Target, calglandulin from Bifurcata: MAHWLSEEQLAIFKEAFSHFDQDGNGSVSPDELGTVMRSLEHVLSHLGEKFTDERMDAMVKEADVDGNGKVNYEEFLRLMMEL

Starting design, a 94-residue minibinder: SRVKKAVRNIAKDFVEVLKAIRRAIIKAQKAGDKKIVKELKITAIGLTGYVVIRLKRAGLISKKTRKQIVLNLPKLADNDFKALKNIIDLLEGV

A model of the two together, with the target as the first chain:
Amino acid sequence: MAHWLSEEQLAIFKEAFSHFDQDGNGSVSPDELGTVMRSLEHVLSHLGEKFTDERMDAMVKEADVDGNGKVNYEEFLRLMMEL
Amino acid sequence: SRVKKAVRNIAKDFVEVLKAIRRAIIKAQKAGDKKIVKELKITAIGLTGYVVIRLKRAGLISKKTRKQIVLNLPKLADNDFKALKNIIDLLEGV
Repeated sequence: MAHWLSEEQLAIFKEAFSHFDQDGNGSVSPDELGTVMRSLEHVLSHLGEKFTDERMDAMVKEADVDGNGKVNYEEFLRLMMEL
Repeated sequence: SRVKKAVRNIAKDFVEVLKAIRRAIIKAQKAGDKKIVKELKITAIGLTGYVVIRLKRAGLISKKTRKQIVLNLPKLADNDFKALKNIIDLLEGV
């Protein structure tokens, strides 16, 4: 457990991972990344930021090119604990 | 190598997304839209984690730089959006 984080900060990090891990299976797949990126594009577009669906889709495909595009919750937590 | 080039391109593309998120947060804050600010913040945190893990797996980010980025994540969680600028700058230096 990352004891240097407040409970509120940890809750936000868990919420951030859960935002991507839509199936709740403990990892973020390329498909889940794609869903988040398309939702993000709509929000960004309403705020005047130019990212097309085509651009977002290309970025997600590129993320999976090396077959290593899946990220699990343990990896995410381990980043925080290595401090 | 091809794998390292691919991961560098991934990081470069997602850095541009993080920059757009930062600009959008500024606009959403001015509009008083706290729900959108939180959604953008959460997305930025998750994307940062994703990119750092991909860079780490590829051997493209030093432990020092990785720790500097991670130290900014709690600040970002606390709505210190200068931390997002710091994260972006650190990732661009990779």

The site is a largely helical, hydrophobic surface edged with acidic residues. Binder helix 1 lies along target M37, M59 and E62, helix 2 reaches from target A16 and H19 to V71 and E75, and helix 3 covers target F13, L79 and L83. All structures and binding changes here are computed predictions, not measurements. Each trial is compared with the reference, the best design so far.

Trial 1 changes R to L at position 54 and R to T at position 66, and predicted binding stays about the same. The shorter side chains, on helices 2 and 3, give up salt bridges to target D66 and E82, which suggests that these charge pairs add little overall. Neither substitution is kept.

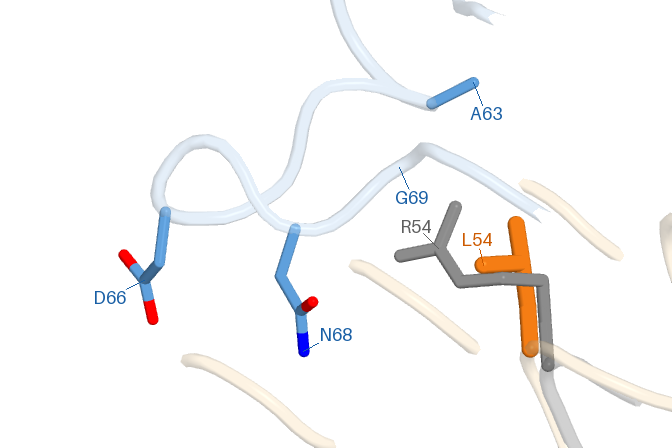
R to L at position 54, old side chain gray and new orange, with target A63, D66, N68 and G69 in blue. Each close-up shows one of several predicted models, with close polar atoms joined by dashes; the discussion ignores those that don't recur across predictions.

Trial 2, I to L at position 10, is predicted to bind better and becomes the reference. This helix 1 residue still meets target E62 and A63, and now adds packing against M59 and a backbone hydrogen bond to E62. Leucine branches farther from the backbone, which probably suits both the helix and the neighboring methionine.

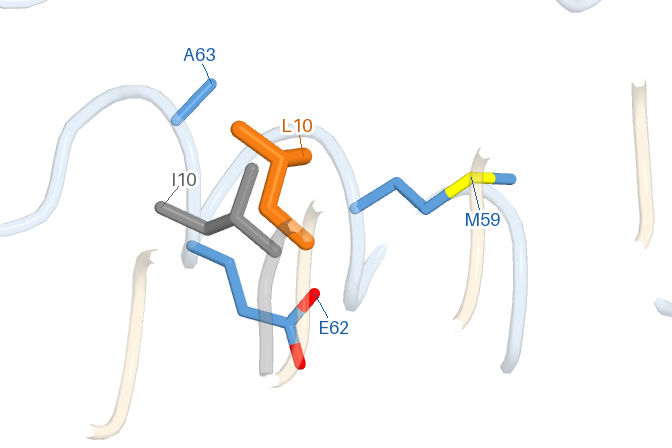
I to L at position 10, with target M59, E62 and A63.

Trial 3 combines F to G at position 14 with K to R at position 67, and the design is predicted to bind far better. Glycine gives up the ring's packing against target L33 and M59, while arginine adds a hydrogen bond to the backbone of target L83. Relief of crowding on helix 1 or the new bond from helix 3 could be responsible. Both substitutions enter the reference.

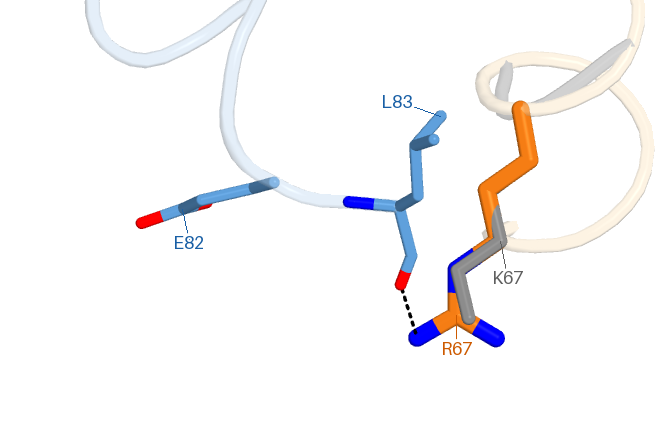
K to R at position 67, with target E82 and L83.

With L to Y at position 10 and R to Q at position 54, trial 4 is predicted to bind far worse. Tyrosine reaches target L33, and glutamine bonds to the backbone of target G69 instead of A63. Packing against target M37, L47 and F76 thins elsewhere, so the pair may shift how the binder sits. Both are dropped.

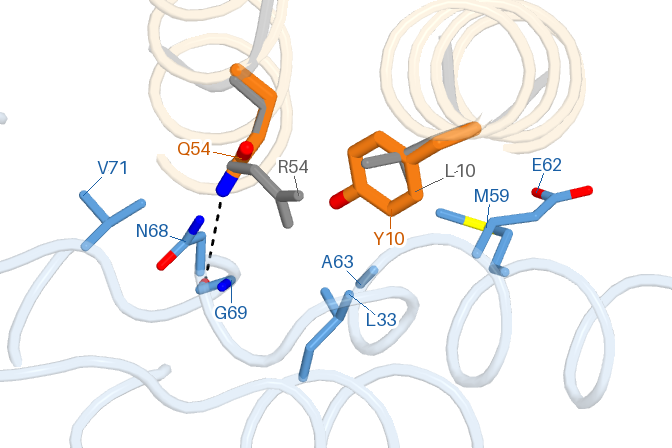
L to Y at position 10 and R to Q at position 54, with target L33, M59, A63 and G69.

Trial 5 changes V to I at position 3 and K to H at position 38, with little predicted effect. Isoleucine rests against target V65 and D66 just as valine does. Histidine replaces a salt bridge to target E15 with a hydrogen bond and packing, apparently an even exchange. The reference stands.

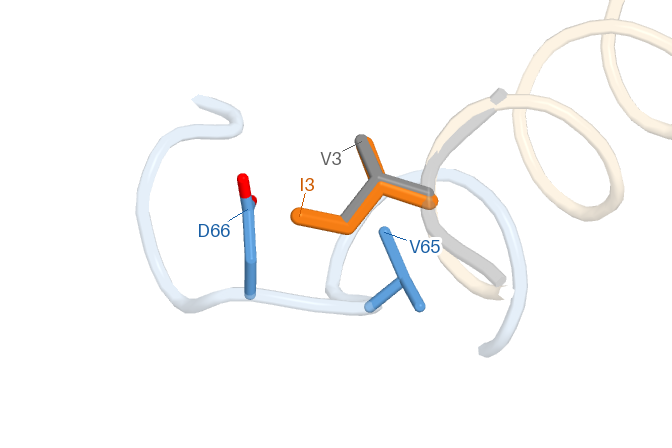
V to I at position 3, with target V65 and D66.

In trial 6, D to R at position 13 and G to L at position 46 make predicted binding far worse. The charge reversal trades a salt bridge with target R55 for one with E62, and leucine extends from helix 2 to target F17, F20 and V36. Packing against target M59 and E15 weakens elsewhere, perhaps because the added bulk props the surfaces apart, though either substitution could be at fault. Neither is retained.

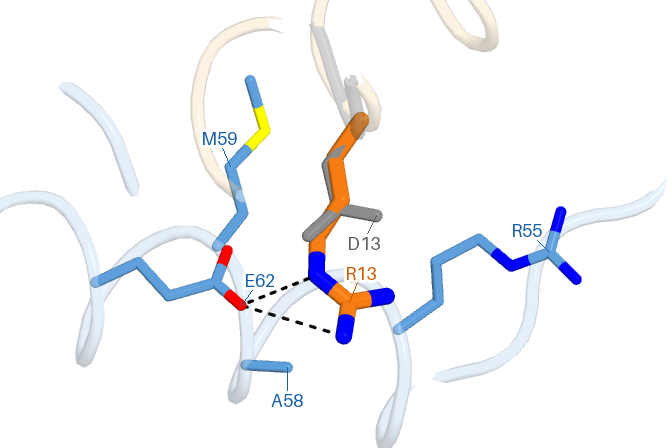
D to R at position 13, with target R55, A58, M59 and E62.

Trial 7, I to W at position 21 with R to M at position 54, is predicted to bind worse and is set aside. Tryptophan spreads beyond target L40 to M37, L44 and F51, but binder V17 and L47 lose their hold on target M37. Methionine cannot donate arginine's hydrogen bond to the target A63 backbone. Either loss may matter.

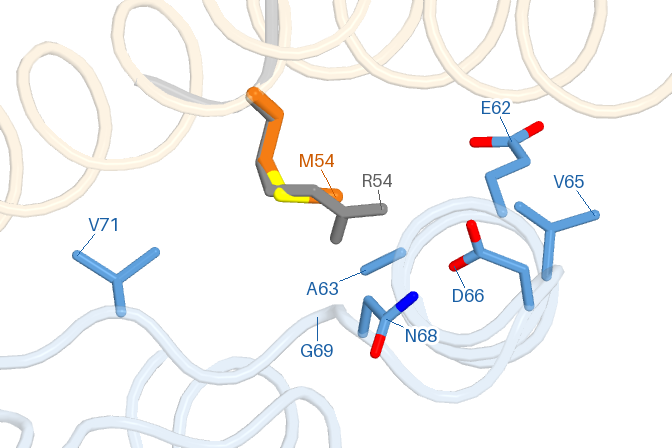
R to M at position 54, with target A63, D66 and G69.

Trial 8 changes D to N at position 13 and leaves predicted binding about level, so the reference holds. The neutral amide hydrogen-bonds to target R55 and E62. Escaping repulsion from E62 plausibly offsets the lost salt bridge to R55.

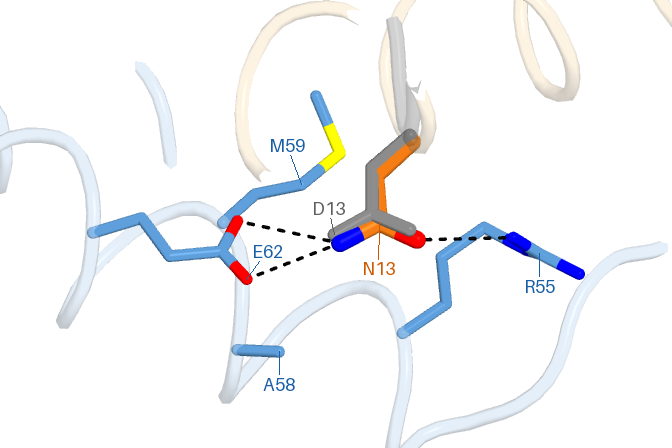
D to N at position 13, with target R55, M59 and E62.

Trial 9, V to M at position 70, is predicted to bind worse. Valine on helix 3 nestles among target L79, M80 and L83, whereas methionine misses M80. A compact, branched side chain seems to fit this patch better than a long, flexible one, and valine stays.

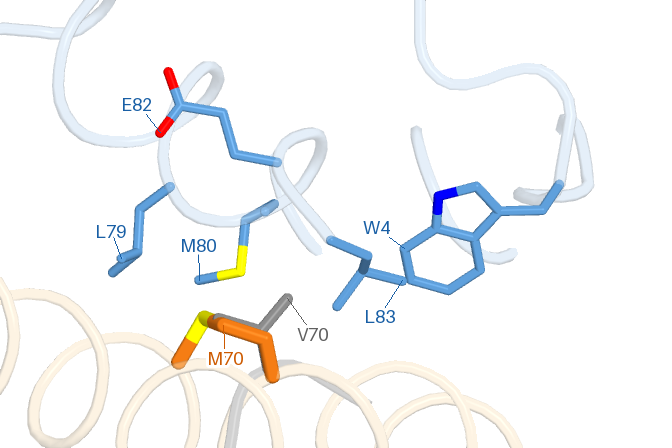
V to M at position 70, with target L79, M80 and L83.

Trial 10 pairs A to F at position 6 with K to R at position 27, and the result is predicted to bind worse. Arginine reproduces lysine's bonds to target E49 and the L47 backbone. Phenylalanine keeps target V65 and also meets E62, possibly an awkward neighbor for a large nonpolar ring, but the contacts offer no clear cause. The pair is discarded.

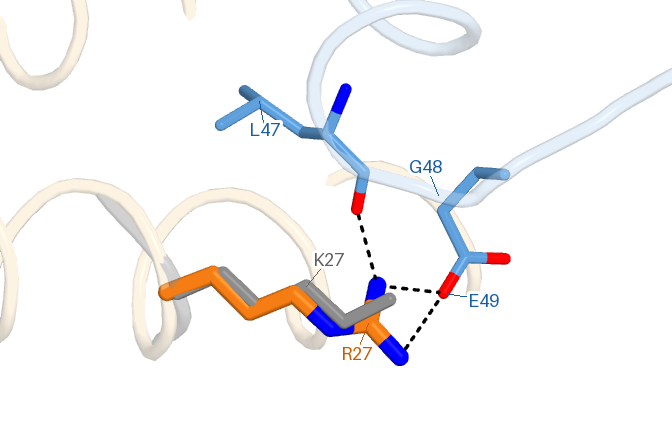
K to R at position 27, with target L47, G48 and E49.

For trial 11, R to F at position 54 and V to W at position 70, predicted binding is far worse. Phenylalanine gains target G69 and V71 but forfeits the hydrogen bond to A63. Tryptophan meets the same target residues as valine with much more bulk, so crowding is plausible. The effects cannot be separated, and neither ring is kept.

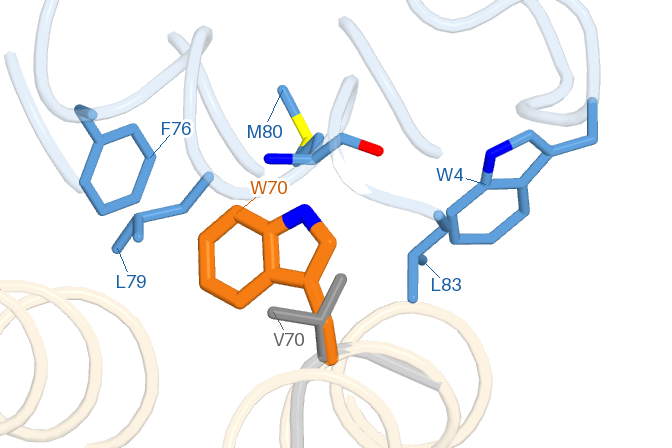
V to W at position 70, with target L79, M80 and L83.

Trial 12 changes I to Y at position 53 and is predicted to bind worse. Tyrosine on helix 2 hydrogen-bonds to target E75 but loses F76 and L79, and binder R57 loses its salt bridge to target E75. The new polar bond appears to be poor compensation, so isoleucine remains.

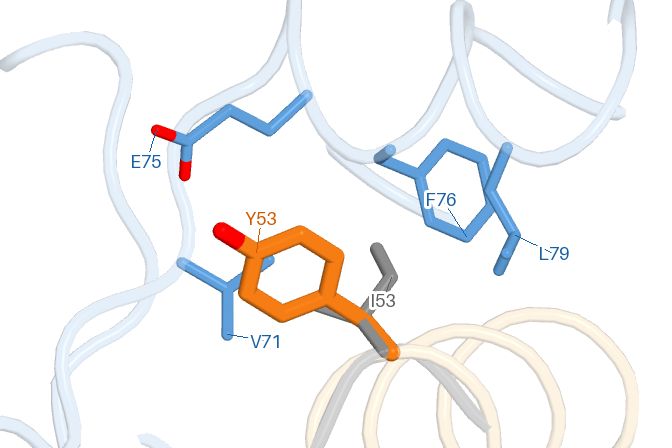
I to Y at position 53, with target V71, E75, F76 and L79.

Trial 13, A to V at position 6, is predicted to bind about as well as the reference and is not adopted. Valine keeps target V65 and adds E62, while binder L10 swaps its backbone hydrogen bond to that glutamate for packing. This spot seems to tolerate modest growth without rewarding it.

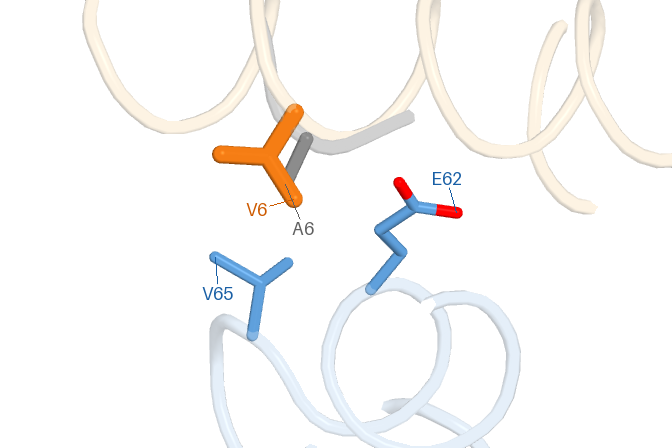
A to V at position 6, with target E62 and V65.

In trial 14, V to F at position 17 and R to K at position 67 give a design predicted to bind worse. The ring adds target L44, F51 and M56, but binder D13 and E16 no longer pack against target R55. Lysine loses the hydrogen bond to target L83. Either could explain the decline, and both are dropped.

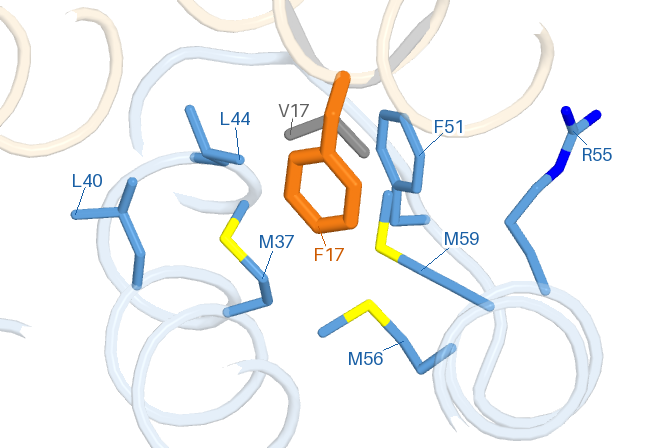
V to F at position 17, with target M37, L44, F51, M56 and M59.

With L to D at position 10, trial 15 is predicted to bind far worse. Aspartate loses target A63 and the backbone hydrogen bond to E62. It also puts a negative charge against nonpolar M59 and acidic E62 of the target, a likely penalty on both counts. Leucine stays.

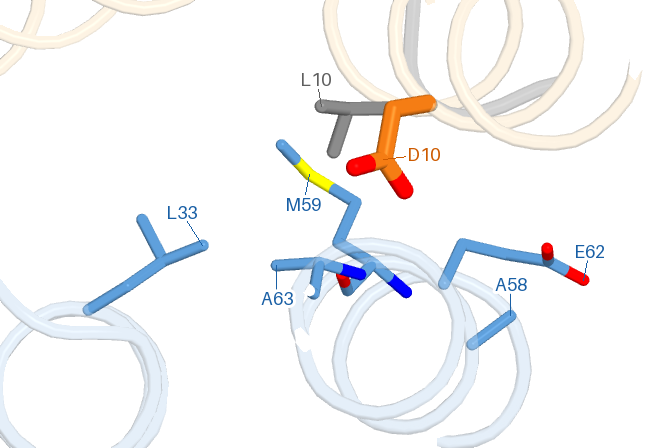
L to D at position 10, with target M59, E62 and A63.

Trial 16 changes E to S at position 16 and P to N at position 74, and predicted binding hardly moves. Serine still touches target R55. Asparagine on helix 3 keeps target F13, loses L5 and gains a backbone hydrogen bond to Q9, changes that may balance. The reference is unchanged.

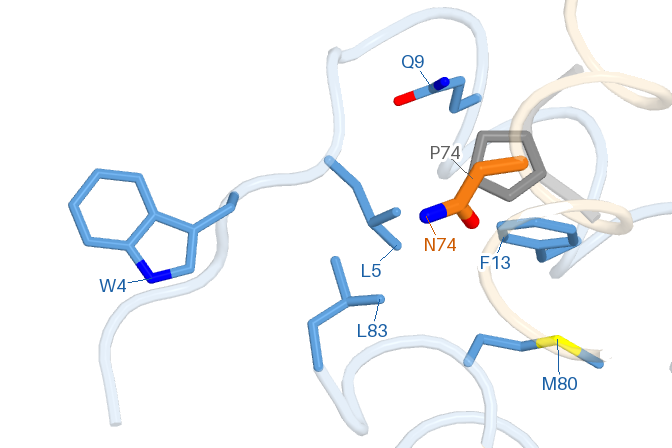
P to N at position 74, with target L5, Q9 and F13.

Trial 17, P to V at position 74 with D to E at position 78, is predicted to bind much as before. Valine exchanges target L5 for W4 while keeping Q9 and F13, and glutamate preserves the hydrogen bond to target Q9. Similar chemistry presumably gives a similar fit. Neither is carried forward.

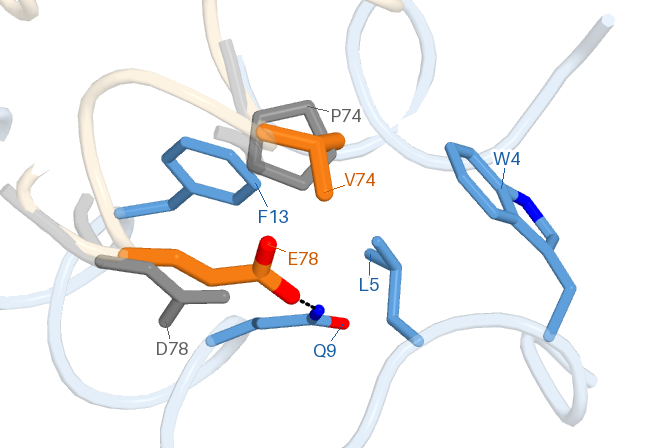
P to V at position 74 and D to E at position 78, with target W4, L5, Q9 and F13.

The best design carries I to L at position 10, F to G at position 14 and K to R at position 67. Its interface is modelled with confidence, and it is predicted to bind far better than the start: SRVKKAVRNLAKDGVEVLKAIRRAIIKAQKAGDKKIVKELKITAIGLTGYVVIRLKRAGLISKKTRRQIVLNLPKLADNDFKALKNIIDLLEGV

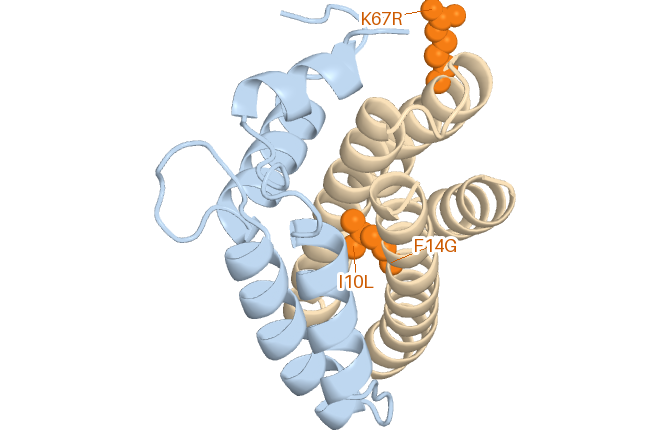
The final complex, target pale blue and binder pale orange, with side chains that differ from the start as orange spheres.

The predictions favor moderately sized aliphatic side chains on this target's hydrophobic patches. The clearest cases are binder L10 against target M59 and A63, binder I53 against target F76 and L79, and binder V70 among target L79, M80 and L83. They also favor glycine at position 14 together with an arginine at 67 that bonds to the target backbone, although neither is tested alone. Binder positions 3, 16, 38, 74 and 78 appear more forgiving, as do valine at 6 and asparagine at 13.

The substitutions to avoid, by these predictions, are an acid at position 10, tyrosine at 53 and methionine at 70. Every trial that introduces phenylalanine, tyrosine or tryptophan is predicted to bind worse, though most carry a second substitution. A close fit that preserves the surrounding packing seems to serve better than extra bulk.